# Fitting a nanobody to a site that mixes charge and nonpolar surface

Charged side chains are costly to take out of water unless they meet a partner, while nonpolar surfaces need a close fit. The target here, a Rho termination factor N-terminal domain-containing protein from Hyphomicrobiales, poses both problems. Its site combines arginine-bearing loops, strands of mixed polarity and a helix exposing alanine and leucine.

Target: MFRRFKRRFEYRNDDGQKVTIPRNWAGEVTEEVAALADAADATLRDRKKAAKADDGESKVKPLAKMTKDELIAEAGLRGITIDPSKTKDEIVSAIEAAASAAS

Starting nanobody: QVQLVETGGGLVQPGGSLKLSCAASGSTSSIFDVGWYRQAPGKQRELVATMDIYGDTDSEDSVKGRFTISRDNAKNTVYLQMNSLKPEDTAVYYCNALSIYYPFEEYWGQGTQVTVSS

The predicted pose of the binder on its target:
Amino acid sequence: MFRRFKRRFEYRNDDGQKVTIPRNWAGEVTEEVAALADAADATLRDRKKAAKADDGESKVKPLAKMTKDELIAEAGLRGITIDPSKTKDEIVSAIEAAASAAS
Amino acid sequence: QVQLVETGGGLVQPGGSLKLSCAASGSTSSIFDVGWYRQAPGKQRELVATMDIYGDTDSEDSVKGRFTISRDNAKNTVYLQMNSLKPEDTAVYYCNALSIYYPFEEYWGQGTQVTVSS
Repeated sequence: MFRRFKRRFEYRNDDGQKVTIPRNWAGEVTEEVAALADAADATLRDRKKAAKADDGESKVKPLAKMTKDELIAEAGLRGITIDPSKTKDEIVSAIEAAASAAS
Repeated sequence: QVQLVETGGGLVQPGGSLKLSCAASGSTSSIFDVGWYRQAPGKQRELVATMDIYGDTDSEDSVKGRFTISRDNAKNTVYLQMNSLKPEDTAVYYCNALSIYYPFEEYWGQGTQVTVSS
């Protein structure tokens, strides 16, 4: 189930390990995690509202003008897995490839 | 690997103020959501305040209006300004850095003691 998080959310996975989901992260979670996070008021439930949760901060700057650190943050917030040891150009390409696949 | 070192703890009277610092060092290119936790004797560690990569903050209701998280990216340092301290704020305070991309790796400092007592 897709969720965007409006605050940190902590839970224990099936192996008993603590997992902490950062504020502003969006991605797929299990039905169990979604139910726990929703009950804790840690999520935006409406997918349209979840897509708008970070309105006005990241969308005014082209990827090519972002620093590497900004690109890593942008990928993380989009739920894209990237290798932070990659170059800026490689990270831009990975974000753009993921955006194309989603559309 | 990221290393976090907290400073600024100590003994303070009720109603007093302290400012905690958390210096970050290490060989990582990751951007972090940063936070402060505390653990009182015999209790579970609890989240106190966080700041995301955009500078937006969140805090526990019991400290809202009294504690302020801030950061100085040029110094790789996170701060917790604590005002109107109460005896129930007595705890070890831990700095925390959370990777914002999966897997969400957490890094912790060793903690600094804050004691609020007459």

All structures and effects on binding described here are computed, not measured. Residues are numbered sequentially along each chain, not by an antibody scheme. Replacements are always in the nanobody, and each variant is compared with the working design, the best one so far.

## Tyr54→Asp/Leu98→Ile/Glu106→Asp

This variant is a far poorer predicted binder. In the starting design, CDR2 Tyr54 rests on target Leu77, and CDR3 Leu98 lies against target Arg8, Thr20 and Pro22. Glu106, also in CDR3, forms a salt bridge with target Lys18 and a hydrogen bond with Thr20. The variant has no reliable placement, so explanations are inferences: aspartate suits a leucine neighbor poorly, and the shorter acid at 106 may not reach its partners.

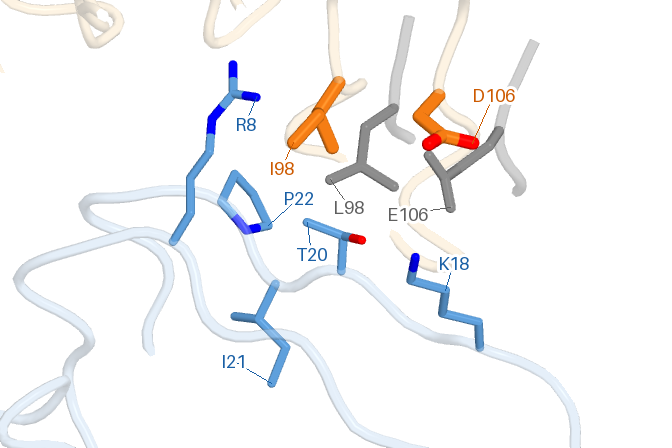
Leu98→Ile and Glu106→Asp near target Arg8, Lys18, Thr20 and Pro22, with old side chains gray, new ones orange and target residues blue. Here and below, any dashes link polar atoms that lie close in one sampled model; the text counts only contacts that most of the models share.

## Asp56→Ser/Ile100→Val

Predicted binding is improved. In CDR2, Asp56 only grazes target Arg23, whereas serine hydrogen-bonds to it. In CDR3, valine keeps isoleucine's contacts with target Pro22 and Ala73 and adds both packing and a backbone-to-backbone hydrogen bond with Leu77, perhaps because a smaller side chain lets the loop settle closer. Nanobody Asp33 also gains a hydrogen bond to the Arg23 backbone. Both replacements enter the working design, with their separate contributions unknown.

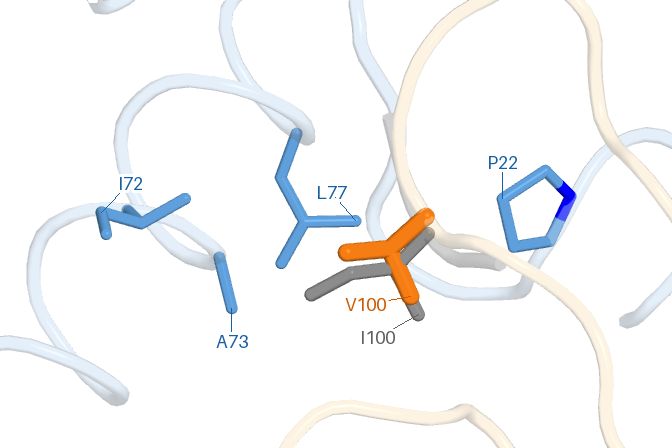
Ile100→Val beside target Pro22, Ile72, Ala73 and Leu77.

## Asp52→Leu/Ser56→Leu/Leu98→Phe

Predicted affinity is much lower, and the complex cannot be modelled with confidence. CDR2 Asp52 and Ser56 hydrogen-bond to target Asn24 and Arg23, respectively, which leucine side chains cannot do. Phenylalanine may also crowd the space that Leu98 fills beside target Pro22.

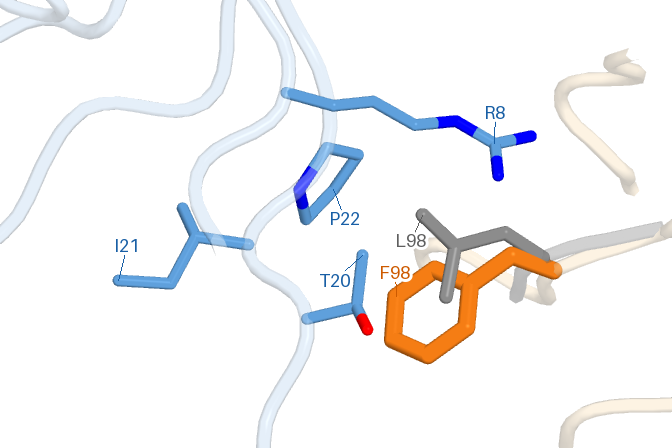
Leu98→Phe, overlaid on the earlier pose, near target Arg8, Thr20 and Pro22.

## Asn96→Gln/Leu98→Gln/Phe104→Gly

These three CDR3 replacements are predicted to weaken binding greatly, leaving no dependable pose. Phe104 covers target Thr20, Ile21, Pro22 and Trp25. Glycine removes that ring while glutamine makes position 98 polar, probably dismantling a shared nonpolar patch. Lengthening Asn96 may also disturb its hydrogen bond to target Arg8.

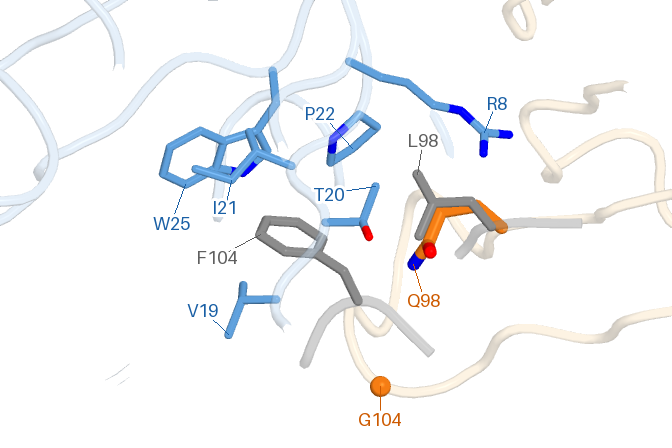
Phe104→Gly and Leu98→Gln, overlaid on the earlier pose, near target Arg8, Thr20, Pro22 and Trp25.

## Ser99→Asp/Glu106→Tyr

The variant is expected to be a much weaker binder, and its position on the target is uncertain. Tyrosine cannot reproduce the salt bridge from Glu106 to target Lys18. CDR3 Ser99 makes only marginal contact with target Pro22, but a charge near that nonpolar ring may carry its own cost.

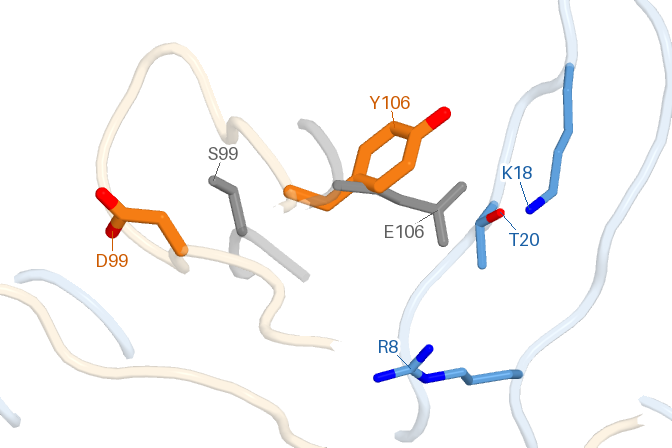
Glu106→Tyr and Ser99→Asp, overlaid on the earlier pose, with target Arg8, Lys18 and Thr20.

## Thr50→Ile/Asp52→Glu/Leu98→Ile

Predicted binding is sharply reduced, with no trustworthy arrangement of the chains. CDR2 Thr50 and CDR3 Leu98 both lie against target Arg8, and isoleucine changes the shape of each. Glutamate keeps the charge of Asp52, but its extra carbon may misalign the hydrogen bond to target Asn24. Similar chemistry does not guarantee similar fit.

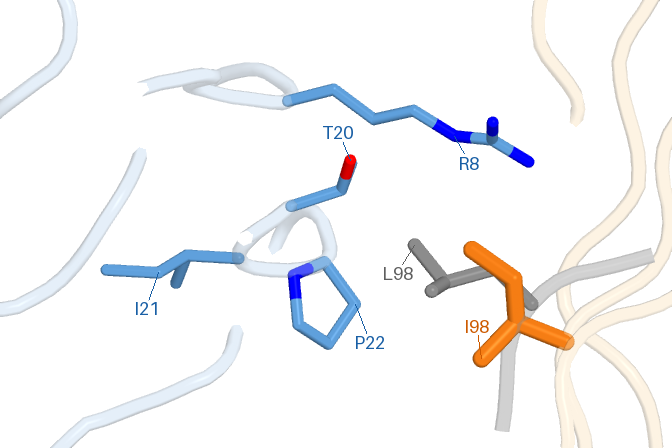
Leu98→Ile, overlaid on the earlier pose, beside target Arg8, Thr20 and Pro22.

## Asp33→Asn/Thr57→His/Glu106→Ser

This combination is a much poorer predicted binder and finds no convincing pose. It neutralizes two salt-bridging acids: CDR1 Asp33, paired with target Arg8, and Glu106, paired with target Lys18. Losing both is a plausible cause. CDR2 Thr57 bonds to target Arg23 through its backbone, so the effect of histidine is harder to judge.

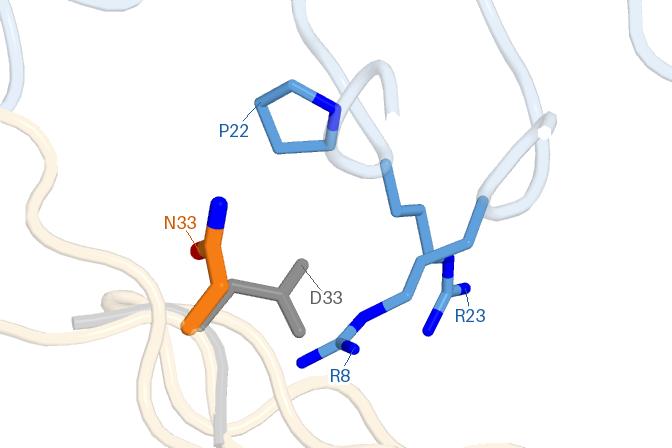
Asp33→Asn, overlaid on the earlier pose, near target Arg8, Pro22 and Arg23.

## Ile53→Val/Leu98→Phe/Phe104→Val

Predicted affinity is far lower, and no bound arrangement is well supported. All three positions stay nonpolar, but their volumes change. Valine trims CDR2 Ile53 where it meets target Ala73 and Leu77. Moving the aromatic ring from 104 to 98 probably leaves a gap near target Trp25 and crowding near Arg8.

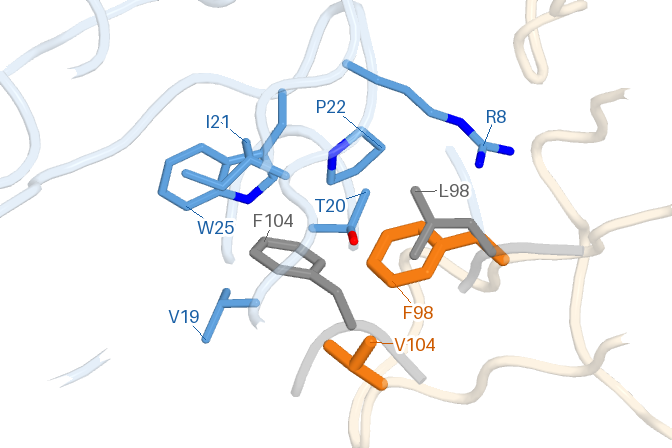
Leu98→Phe and Phe104→Val, overlaid on the earlier pose, with target Arg8, Thr20, Pro22 and Trp25.

## Asp52→Gln/Leu98→Val/Phe104→Asn

These replacements are predicted to weaken binding severely, and the placement becomes unreliable. Leu98 and Phe104 both cover target Thr20 and Pro22, and the smaller valine and polar asparagine are likely to cover them less well. Glutamine at 52 can still form hydrogen bonds, but may not meet target Asn24 as aspartate does.

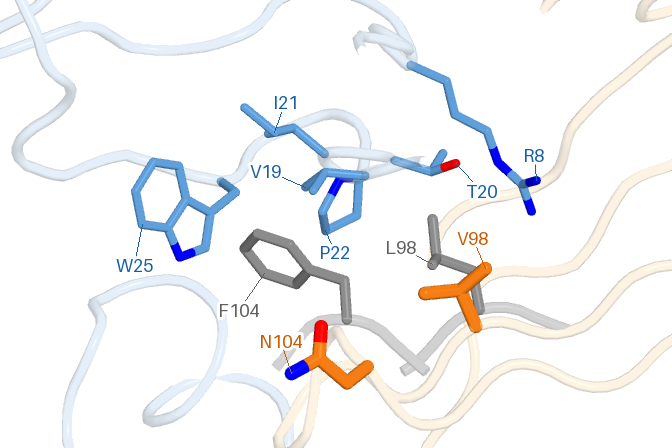
Phe104→Asn and Leu98→Val, overlaid on the earlier pose, near target Thr20, Ile21, Pro22 and Trp25.

## Ile53→Phe/Leu98→Lys/Phe104→Tyr

A far weaker binder is expected, with no secure pose. Lysine puts a positive charge where Leu98 touches target Arg8, which could be repulsive. The added bulk at 53, against the target helix, and the added hydroxyl at 104, near target Trp25, cannot be assessed separately.

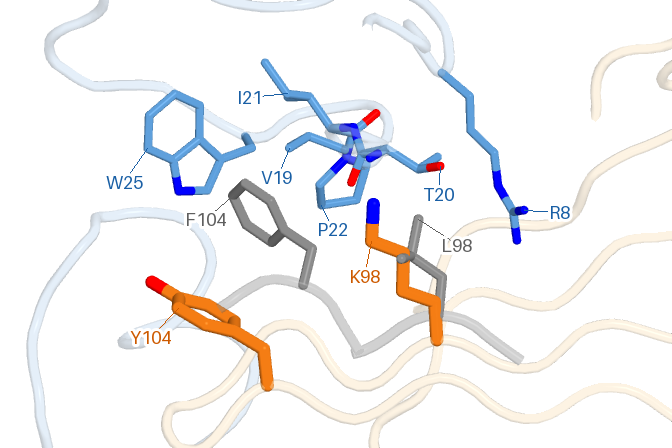
Phe104→Tyr and Leu98→Lys, overlaid on the earlier pose, with target Arg8, Thr20, Pro22 and Trp25.

## Ile31→Lys/Val34→Phe/Tyr54→Met

Predicted binding is greatly reduced, and the model cannot place the variant confidently. In the working design, Tyr54 rests on target Leu77 and hydrogen-bonds to Glu74. Methionine offers neither its ring nor its hydroxyl. In CDR1, Ile31 touches target Asp69, so lysine might seem a suitable partner, but any benefit is hidden. Val34 hardly meets the target, and phenylalanine there may disturb the nanobody's own packing.

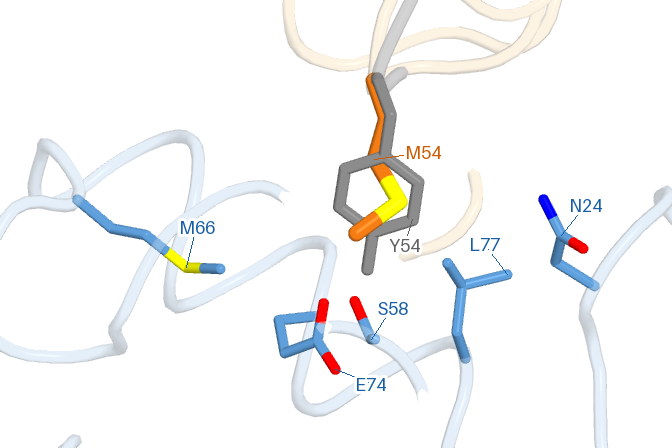
Tyr54→Met, overlaid on the earlier pose, near target Asn24, Glu74 and Leu77.

## Asp52→Ser/Glu106→Asp

The pair gives a far poorer predicted binder whose pose is in doubt. Both side chains remain polar but become shorter. Serine may fall short of target Asn24, and aspartate of target Lys18 and Thr20, suggesting that reach matters at one or both positions.

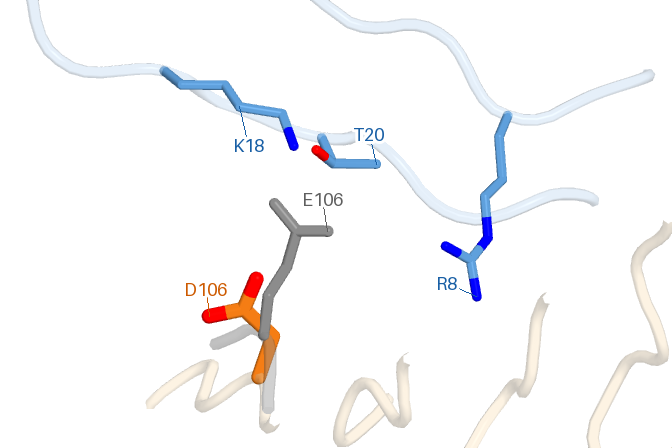
Glu106→Asp, overlaid on the earlier pose, with target Arg8, Lys18 and Thr20.

## Asp33→Glu/Leu98→Tyr/Ser99→Pro

Predicted affinity falls steeply, and no credible complex emerges. Asp33 and Leu98 both contact target Arg8 and Pro22, so enlarging them together may overfill that space even though the acid's charge is retained. Proline at 99 also restricts the CDR3 backbone.

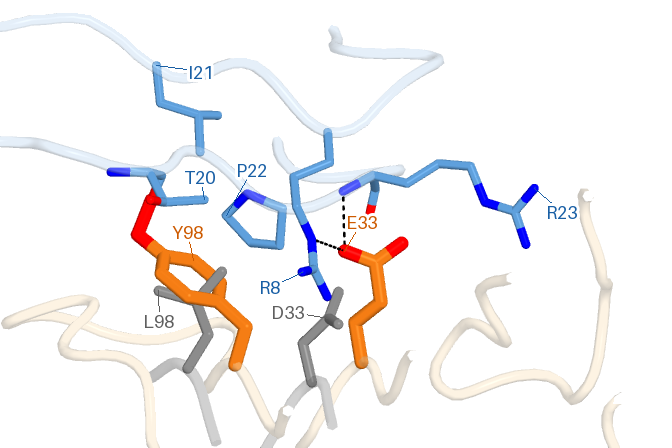
Leu98→Tyr and Asp33→Glu near target Arg8, Thr20, Pro22 and Arg23.

## Ser56→Asp/Asp58→Pro/Tyr101→Trp

This variant is expected to be a stronger binder. The restored Asp56 now forms a salt bridge with target Arg23 in place of serine's hydrogen bond. CDR2 Pro58 rests against the same arginine, which Asp58 only brushed. In CDR3, Tyr101 lay on target Gly76, while tryptophan lies on Ala73. Together these changes appear to outweigh the loss of nanobody Asp33's contacts with target Pro22 and the Arg23 backbone. All three are carried forward.

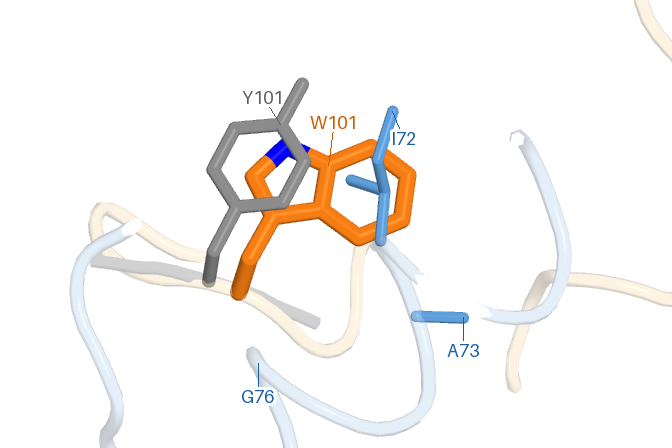
Tyr101→Trp beside target Ile72, Ala73 and Gly76.

## Asp33→Ser/Asp52→Arg/Ser99→Gln

Binding is predicted to be far weaker, with no well-defined pose. In the working design, Asp33 pairs with target Arg8, and Asp52 now pairs with Arg23 as well as bonding to Asn24. Serine removes one attraction, and arginine probably turns the other into repulsion. The slight contact at 99 says little about glutamine's role.

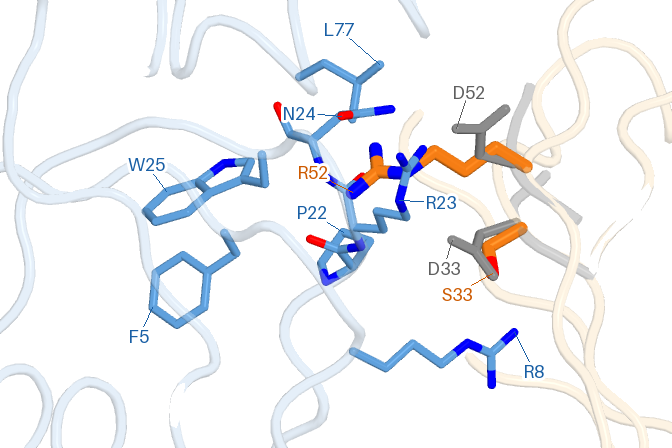
Asp52→Arg and Asp33→Ser, overlaid on the earlier pose, near target Arg8, Arg23 and Asn24.

## Val34→Ile/Asp56→Gly/Pro58→Asp

Predicted affinity is higher. Glycine gives up the salt bridge from 56 to target Arg23, while Asp58 trades proline's packing for a salt bridge with target Arg7. Nanobody Thr57 regains its backbone hydrogen bond to Arg23, perhaps helped by glycine's flexibility. Nanobody Asp33 again touches target Pro22, and Trp101 shifts from target Ala73 to Ile72. Ile34, like valine, scarcely reaches target Arg8, so contacts do not explain any contribution it makes. All three replacements are kept.

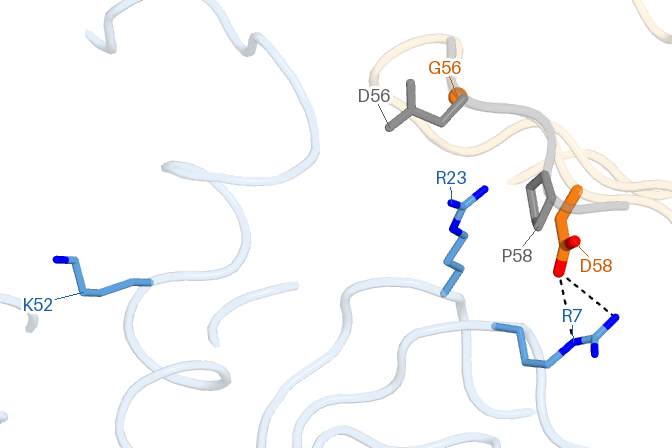
Pro58→Asp and Asp56→Gly with target Arg7, Arg23 and Lys52.

## The resulting design

The last variant is the best overall, a far better predicted binder than the starting nanobody, with a confidently modelled interface. Its net changes are Val34→Ile/Asp56→Gly/Ile100→Val/Tyr101→Trp.

Final nanobody: QVQLVETGGGLVQPGGSLKLSCAASGSTSSIFDIGWYRQAPGKQRELVATMDIYGGTDSEDSVKGRFTISRDNAKNTVYLQMNSLKPEDTAVYYCNALSVWYPFEEYWGQGTQVTVSS

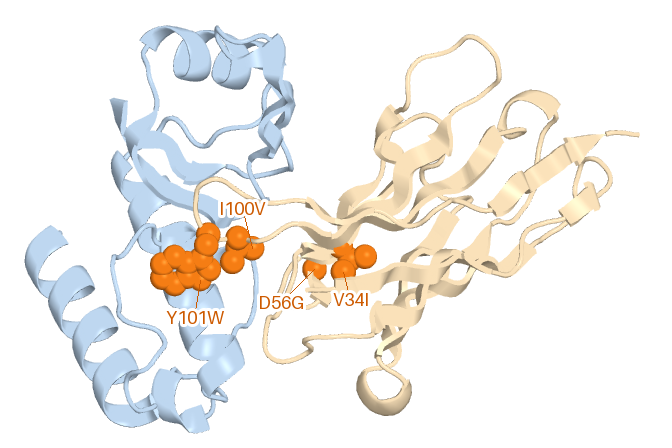
The whole final complex, with the target pale blue, the nanobody pale orange and side chains that differ from the start as orange spheres.

## What this target asks of a binder

The predictions favor acids placed to meet the target's basic residues: Asp33 with Arg8, Asp52 with Arg23, Asp58 with Arg7 and Glu106 with Lys18. Nanobody Asn96 and framework Tyr37 add hydrogen bonds to target Arg8, and Tyr37 also bonds to Glu10. Positions 56 and 58 are more accommodating, since each varies among the improved designs.

They also favor fitted nonpolar side chains. Nanobody Leu98 and Phe104 cover target Thr20 and Pro22, while Ile53, Tyr54 and Val100 gather around target Leu77. Trp101 spreads over target Ile72, Ala75, Gly76 and Ile82 and hydrogen-bonds to the Ile72 backbone.

The changes to avoid are those that neutralize, reverse or resize the acids at 33, 52 and 106, or reshape Leu98 and Phe104. Every variant altering one of these positions is a far poorer predicted binder, although each carries several replacements, so no single one is shown to be responsible.